Designing a minibinder for a bacterial AraC family domain

This site poses a problem of mixed chemistry: oily side chains on strands and a helix need covering, while backbone groups and nearby charges need polar partners. The target is the AraC family transcriptional regulator N-terminal domain-containing protein from Pseudoalteromonas phenolica, possibly just one domain of it. Every structure and binding effect described here is computed, and none has been measured.

Target sequence: MRFDLQARHQHIDKLVENKLSFDSDDAKLSIYDTYESGFNVPLSSGNVLFCGMLQGKKVMHVETCDYHHDFLPNESFVLAPNQTVHIDFPDASKPTPTTCLAIEISTEKLTDIAQRLNI

Starting binder, 84 residues: DLRKKILEAIKDLDVKRFSFNEISDLLKEHGYNIDDLTEEDLDKIEEIVKDYIKKNKVSKKKAIKLLIDVLVIEAIIKMIKQLQ

Here is the predicted structure of the unmutated complex.
């Protein structure tokens, strides 16, 4: 699944994790653009958080260990509710921002569906 | 209690490599290409996933992943329409 990165918003409020959000009944989708290098930026959500890399590079640090994960375009990860990771944006710049897609999925919605399916 | 079981299943997912391969294969069996989905397809693909989970002794972890997959796909498709 793909969409055109050039169609995203042009308004810049923040140089690190500038956000454009779209709401639906069951989920909130955000596009984050980072226009300058950043380090040790916390990421968490009260809901299930899907993050898909669209452009650039993130380096993710998991709080419980010393290792890190690189995330490149077309790679993605999921965080459990209230799980915190820290992100570096080593290659972000205004001509080539680091862009990711974040989708928060309601834990209540997942629980309701799972209950109806007897999971 | 069920919420706790769902949260545990989510924590077991591969943080680095969340893949749509499984749902893509399931949808292809029903004539849908994940790259060509539109908003009109959403009710049907959700039904396909729910039916698959009910009829096939799918593990709790796999079922939760498939539900996350279809909800992510729905969110993306709805966002693409809003941008147009």
């Amino acid at each position: 699944m793909r969409f055109d990165l050039q169609a995203r918003h042009q308004h810049i409020d923040k140089l690190v994790e500038n956000k454009l959000s779209f709401d639906s009944d069951d989920a909130k989708l955000s596009i984050y653009d980072t226009y300058e290098s950043g380090f040790n930026v916390p990421l968490s959500s009260g809901n299930v958080l899907f993050c898909g890399m669209l452009q650039g590079k993130k380096v993710m640090h998991v709080e419980t260990c010393d290792y890190h994960h690189d995330f490149l375009p077309n790679e993605s990860f999921v965080l459990a509710p209230n799980q915190t990771v820290h992100i570096d944006f080593p290659d972000a710049s205004k001509p080539t921002p680091t862009t990711c897609l974040a989708i928060e999925i309601s834990t209540e919605k997942l629980t309701d569906i799972a209950q109806r399916l007897n999971i | 209690d069920l919420r706790k079981k769902i949260l545990e299943a989510i924590k077991d997912l591969d943080v680095k490599r969340f893949s749509f391969n499984e749902i893509s294969d399931l949808l292809k069996e029903h004539g849908y290409n994940i790259d060509d989905l539109t908003e009109e397809d959403l009710d049907k693909i959700e039904e396909i996933v729910k039916d698959y989970i009910k009829k096939n002794k799918v593990s709790k972890k796999k079922a939760i992943k498939l539900l996350i997959d279809v909800l992510v796909i729905e969110a993306i498709i709805k966002m693409i329409k809003q941008l147009q």

Initially, the binder's helix 4 lies across the target's hydrophobic surface, helices 1 and 3 meet a target helix, and a loop runs beside a target strand. Each mutant is made from, and compared with, the best design so far, called the incumbent. Mutations always refer to the binder.

1. What happens when I6K in helix 1 is combined with I68M and Q82V in helix 4? Prediction: Binding is expected to be much weaker, so the starting design stays. Ile6 rested against target Thr111 and Ala114, whereas lysine finds no lasting partner. Residue 68 trades target Ile105 and Leu110 for Val78, residue 82 leaves target Phe22, and the binder shifts. Lost hydrophobic packing is a plausible cause.

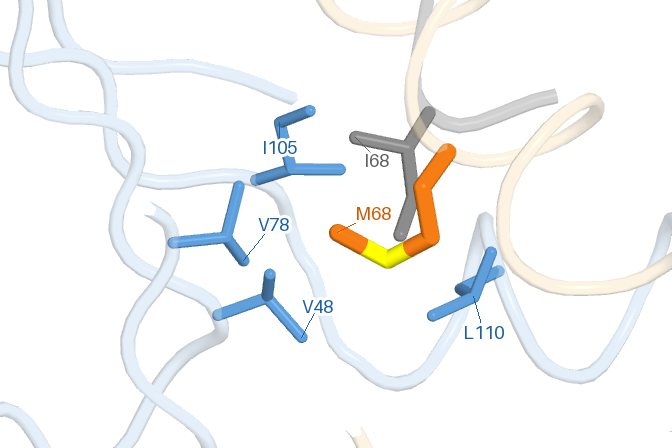
I68M near target Val48, Val78, Ile105 and Leu110, with the old side chain gray, the new one orange and target residues blue. Each close-up shows one of several predicted models, with close polar atoms joined by dashes; the text counts only contacts that most of the models share.

2. How do the loop mutations R17K and F20M fare with L71A and I80R in helix 4? Prediction: They are expected to enhance affinity, and this mutant becomes the incumbent. Where Arg17 only grazed target Ser76, lysine lies against target Phe71 and forms a salt bridge with Glu75. Ala71 keeps leucine's contact with target Ile105, and Arg80 reaches target Met1, though residue 20 loosens from target Phe50. The new charge pair may help, but no mutation is tested alone.

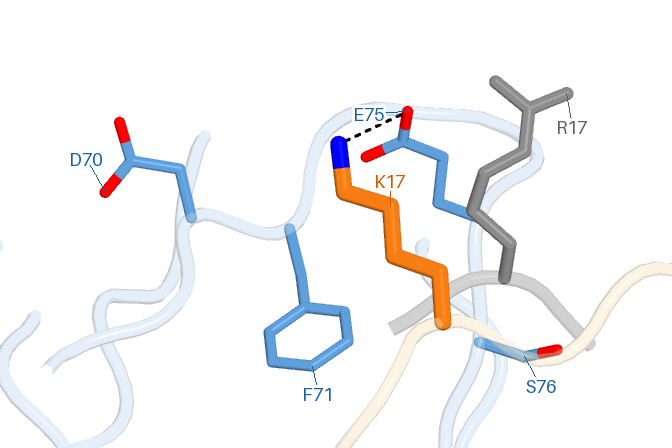
R17K beside target Asp70, Phe71, Glu75 and Ser76.

3. What follows from L7T in helix 1, F18W in the loop and L67F in helix 4? Prediction: This is a poorer predicted binder, and it is set aside. Shortening Leu7 gives up packing against target Pro81 and Thr107. Trp18 keeps only one of two hydrogen bonds to target Ser76, and residue 67 trades target Leu110 for Leu117 and Ile119. The larger rings apparently do not offset the losses.

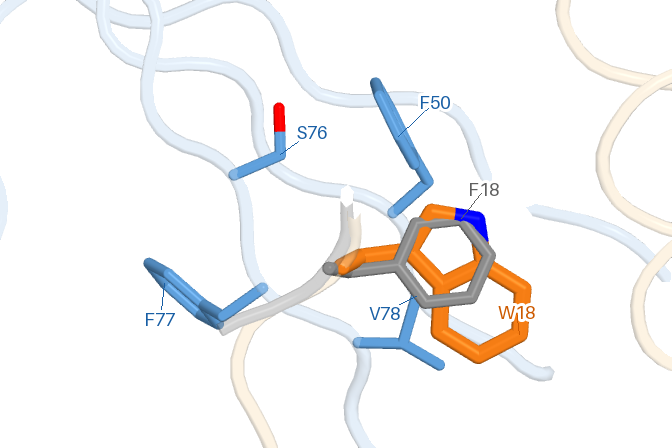
F18W with target Phe50, Ser76, Phe77 and Val78.

4. What is the effect of V15T and K17R in the loop, with E46P in helix 3? Prediction: The set is predicted to be neutral, and the incumbent stands. Residue 15 leaves target Met60, and proline cannot keep glutamate's salt bridge to target Arg116. Arg17 still pairs with target Glu75, suggesting that either positive side chain can serve.

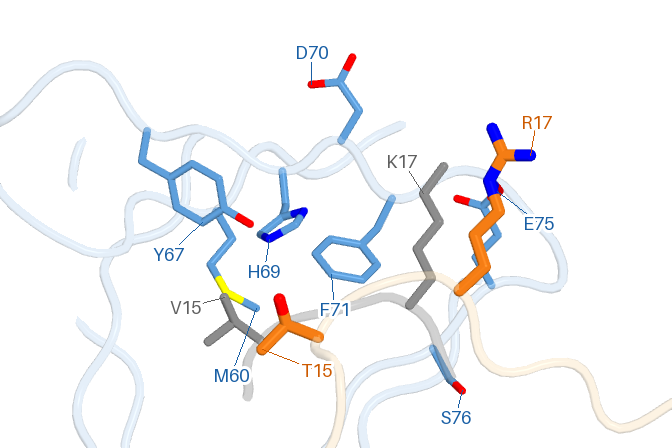
V15T and K17R near target Met60, His69, Phe71 and Glu75.

5. How does the binder respond to the loop mutations F18L and D35F, plus K50Q in helix 3 and A71Y in helix 4? Prediction: They are predicted to be strongly deleterious and are dropped. Leu18 loses target Phe50, Phe35 has no stable partner, and Gln50 bonds to the backbone of target Leu117. Where alanine touched only target Ile105, Tyr71 also reaches Asp26, Ala27, Ile103, Lys109 and Ile113. Its bulk may disturb the helix's seating, since contacts to the target helix are lost elsewhere.

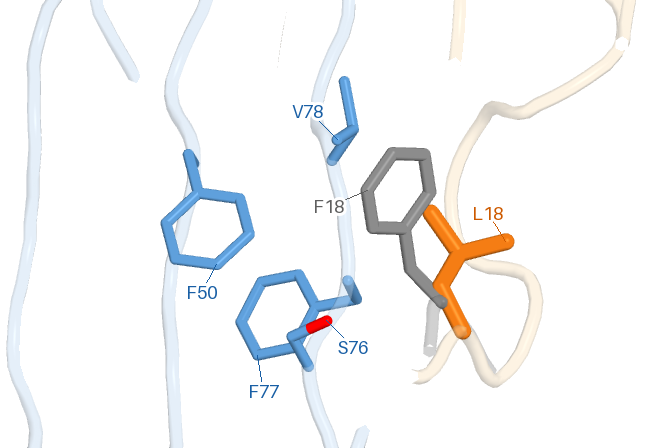
F18L beside target Phe50, Ser76, Phe77 and Val78.

6. What comes of R3S in helix 1 together with K16P and F18Y in the loop? Prediction: Predicted binding is about the same, and the mutations are not kept. Tyr18 reproduces phenylalanine's contacts. Pro16, replacing a loosely engaged lysine, meets target Met60 and His69 and bonds to the backbone of Val78. These gains may be balanced by residue 3 loosening from target Thr107 and by losses elsewhere.

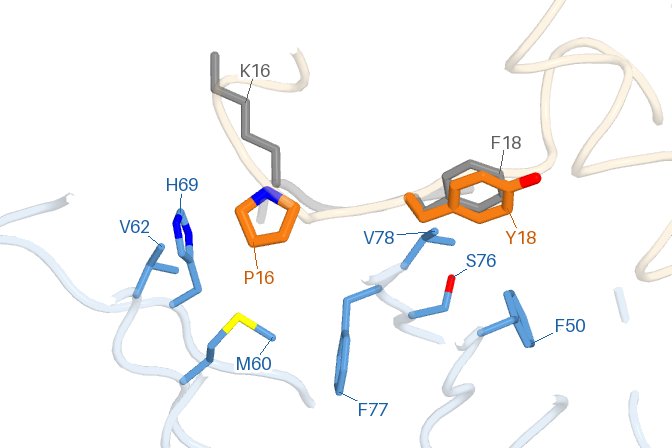
F18Y and K16P with target Phe50, Met60, His69 and Val78.

7. What do E46R and V49M in helix 3 do alongside I68M in helix 4? Prediction: They are expected to reduce affinity, leaving the incumbent in place. A salt bridge with target Arg116 becomes a meeting of two positive charges, and residue 49 largely loses target Leu117. Met68 adds target Val48 and Leu110. Since mutant 4 tolerates losing that bridge, repulsion is a likelier liability than the missing bridge.

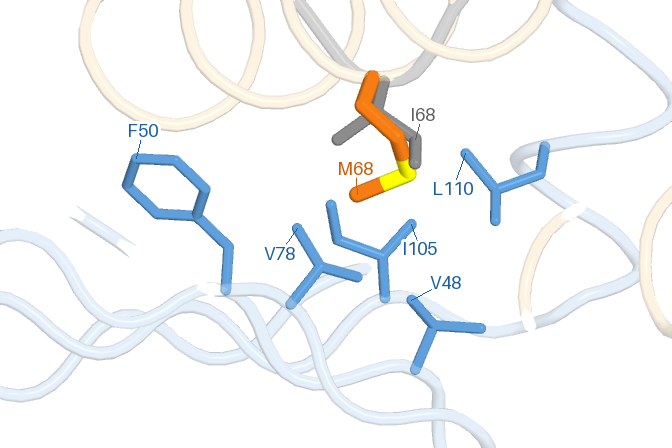
I68M among target Val48, Phe50, Val78 and Leu110.

8. Where do D14S and V15G in the loop, with L83Q in helix 4, leave the design? Prediction: The result is a better predicted binder and the new incumbent. Asp14 had no regular partner, but serine hydrogen-bonds to target Gln83 and the backbone of target Ala80. Gly15 exchanges valine's contact with target Met60 for a backbone bond to Val78. The binder's Gln83 keeps target Phe22 but loses Phe3. Smaller residues may let the loop settle against the target strand.

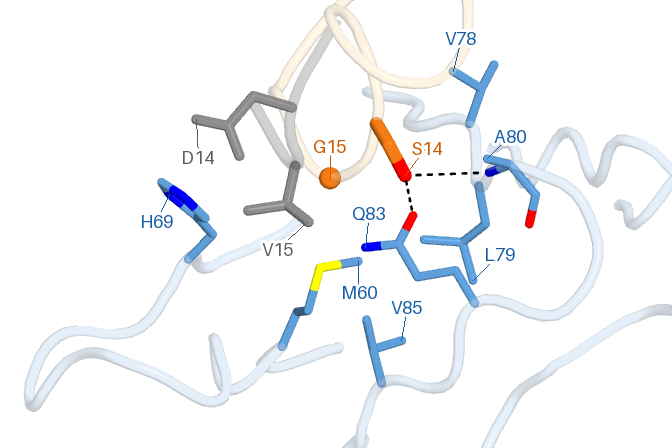
V15G and D14S near target Met60, Val78, Ala80 and Gln83.

9. What results from L2F and I10D in helix 1, plus K65R and A71S in helix 4? Prediction: Predicted binding is weaker, so none is retained. Residue 2 trades target Gln115 for Ala114 and Ile119, while residue 65 remains unengaged. Asp10 keeps isoleucine's neighbours, target Val48 and Ala80, and Ser71 still meets target Ile105. Polar groups probably pay to shed water in these nonpolar surroundings.

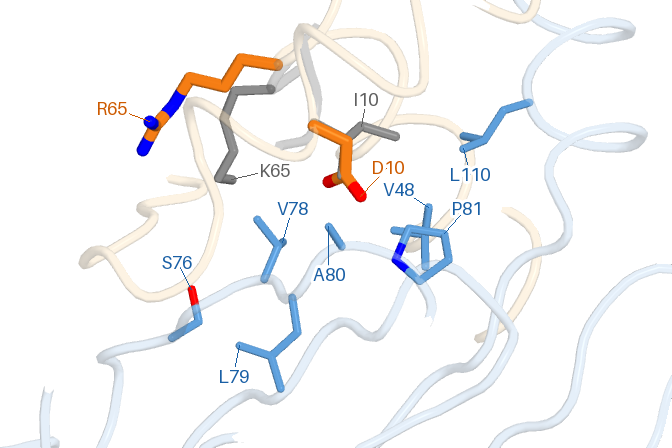
I10D and K65R, with target Val48, Ser76, Ala80 and Pro81.

10. How do E74R, A75L and K78R, all in helix 4, affect binding? Prediction: The trio is predicted to be deleterious and is discarded. Residue 74 loses its salt bridge with target Lys109 and puts a positive charge near target Arg116. Residue 78 loses its bridge to target Asp26. Leu75 adds target Ala27 to alanine's contact with Ile103, which seems too little to make up for the poorer charge pairing.

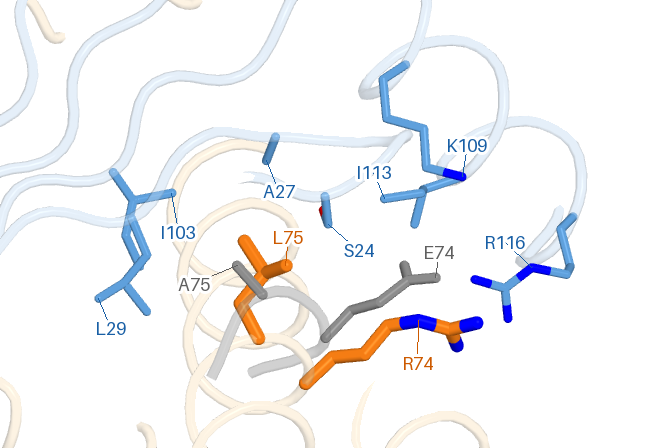
A75L and E74R near target Ala27, Ile103, Lys109 and Arg116.

11. What about K11I in helix 1, V49W in helix 3, and I68L and A71L in helix 4? Prediction: Affinity is expected to fall, and the incumbent is unchanged. Ile11 loses lysine's faint contact with target Ala80. Trp49 adds target Ile119, but binder Ile53 and Ala63 lose it, and Leu68 adds target Phe50 and Leu110. Leu71 loses alanine's contact with target Ile105, hinting that a small residue sits better there.

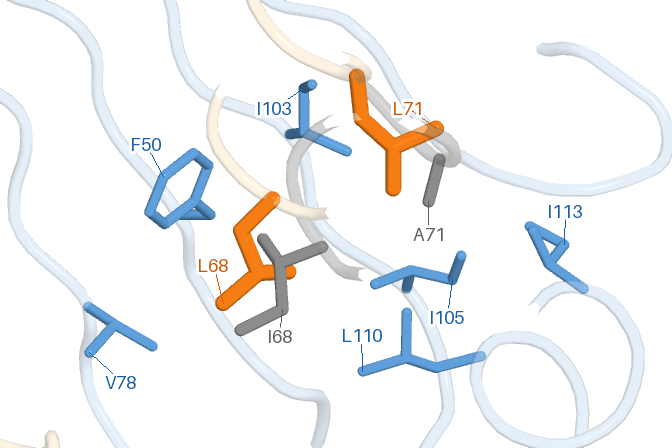
I68L and A71L with target Phe50, Val78, Ile105 and Leu110.

12. What is the outcome of I6L and K11R in helix 1, with F18L in the loop? Prediction: No real change in affinity is expected, and the incumbent remains. Leu6 covers target Leu110, Thr111 and Ala114 as isoleucine did, and Arg11 sits more firmly against target Ala80. Leu18 preserves both backbone-mediated bonds to target Ser76. The ring therefore looks dispensable here, and F18L may not explain mutant 5.

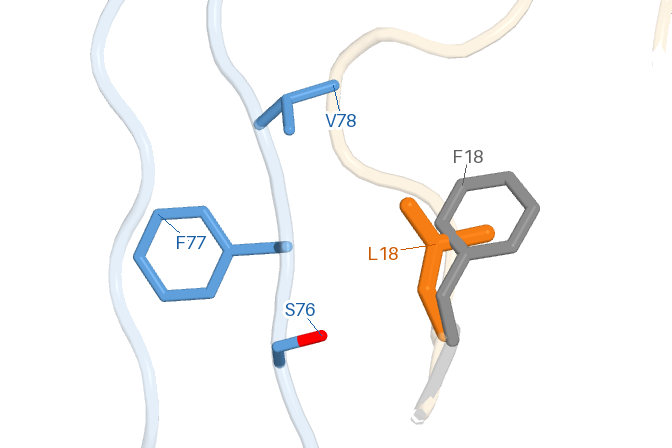
F18L beside target Ser76, Phe77 and Val78.

13. How does I10K in helix 1 combine with K50R in helix 3 and I76V in helix 4? Prediction: The mutant is a poorer predicted binder and goes no further. Lys10 gains a hydrogen bond to target Thr107 but holds a charged side chain against Val48. Arg50 adds a bond to the backbone of target Arg116, while shortening Ile76 gives up target Met1 and Leu101. The new polar bonds may not repay the lost hydrophobic cover.

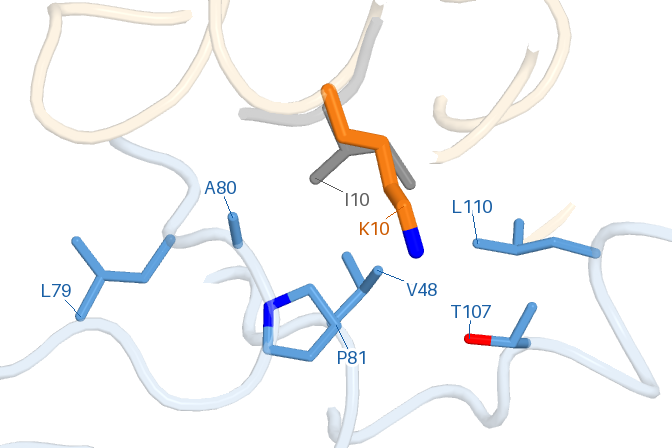
I10K with target Val48, Ala80, Pro81 and Thr107.

14. What follows when S19H in the loop joins A75L and Q83W in helix 4? Prediction: Weaker binding is predicted, so the incumbent holds. Residue 19 loses its light contact with target Asn74 and Ser76. Trp83 extends from target Phe22 to Phe3, Leu5, Leu20, Leu29 and Ile31. Leu75 again reaches target Ala27, but binder Ala71 and Val72 lose target Ile105 and Ile103. Added bulk may lift the middle of the helix.

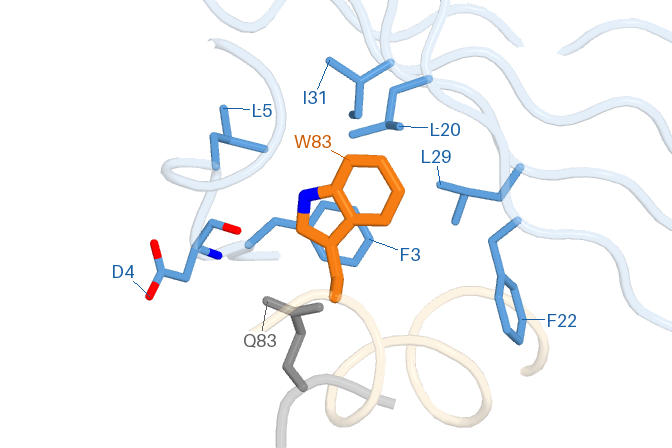
Q83W near target Phe3, Leu5, Phe22 and Leu29, with the old binder laid onto the new pose.

15. What do R3N and I10Y in helix 1, D35A in a loop and K78E in helix 4 produce? Prediction: The combination is predicted to be deleterious and is not adopted. Residues 3 and 78 lose salt bridges to target Glu108 and Asp26, and residue 35 loses its bond to the backbone of target Arg2. Asn3 bonds to target Thr111 and Tyr10 adds target Pro81 and Leu110, apparently without compensating.

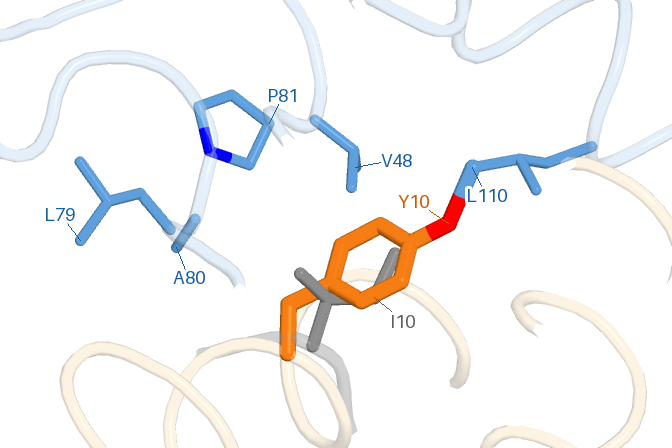
I10Y among target Val48, Ala80, Pro81 and Leu110.

16. How do G15L, K16F and K17R in the loop fare with M79A in helix 4? Prediction: Their net effect is predicted to be neutral, and they are not carried forward. Leu15 swaps the backbone bond to target Val78 for contact with Val62, so glycine seems not to be essential. Residue 16 stays loosely engaged, Arg17 keeps the bridge to target Glu75, and Ala79 still touches target Phe3, Phe22 and Leu29.

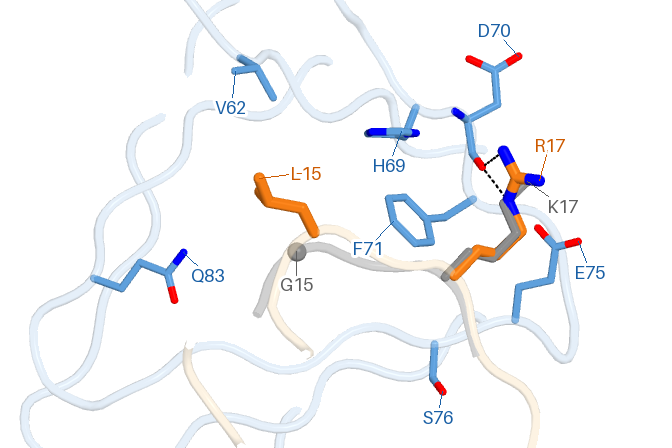
K17R and G15L near target Val62, Asp70, Phe71 and Glu75.

17. What happens with R3S in helix 1, E46Y and K50D in helix 3, and V70I in helix 4? Prediction: Predicted binding is essentially unchanged, and the incumbent is kept. Salt bridges from residues 3 and 46 to target Glu108 and Arg116 disappear, but binder Asp43 now pairs with Arg116, perhaps compensating. Tyr46 adds target Ile113, while residues 50 and 70 keep their contacts with target Leu117 and Ile113.

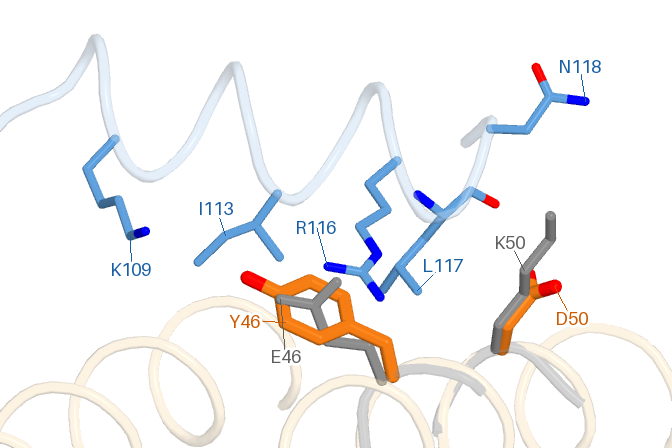
E46Y and K50D beside target Ile113, Arg116 and Leu117.

The overall best is mutant 8, carrying D14S, V15G, R17K, F20M, L71A, I80R and L83Q. It is a far better predicted binder than the start, and its interface is modelled with confidence.

Final sequence: DLRKKILEAIKDLSGKKFSMNEISDLLKEHGYNIDDLTEEDLDKIEEIVKDYIKKNKVSKKKAIKLLIDVAVIEAIIKMRKQQQ

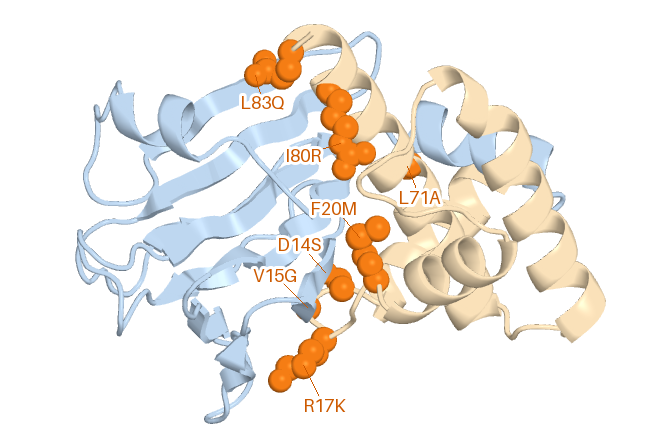
The whole final complex, with the target pale blue, the binder pale orange and side chains that differ from the start as orange spheres.

What does this target want from a binder? Because mutations came in groups, preferences at single positions are inferences. The predictions favor a closely seated hydrophobic core: binder Ala71 and Ala75 against target Ile105 and Ile103, flanked by Leu67, Ile68, Val72 and Ile76. Helix 1 is best served by aliphatic residues at 6 and 10, and helix 3 by Val49 against target Leu117.

In the loop, the predictions favor Ser14 as a hydrogen-bonding partner, lysine or arginine at 17 for target Glu75, and backbone bonding from 18 to target Ser76, where phenylalanine, tyrosine and leucine can each be tolerated. Binder Glu74 and Lys78 complement target Lys109 and Asp26.

The predictions argue against charge at binder positions 6 and 10, arginine at 46 or 74 near target Arg116, and extra bulk at 49, 71 or 75. A side chain that touches more of the target does not necessarily improve predicted binding.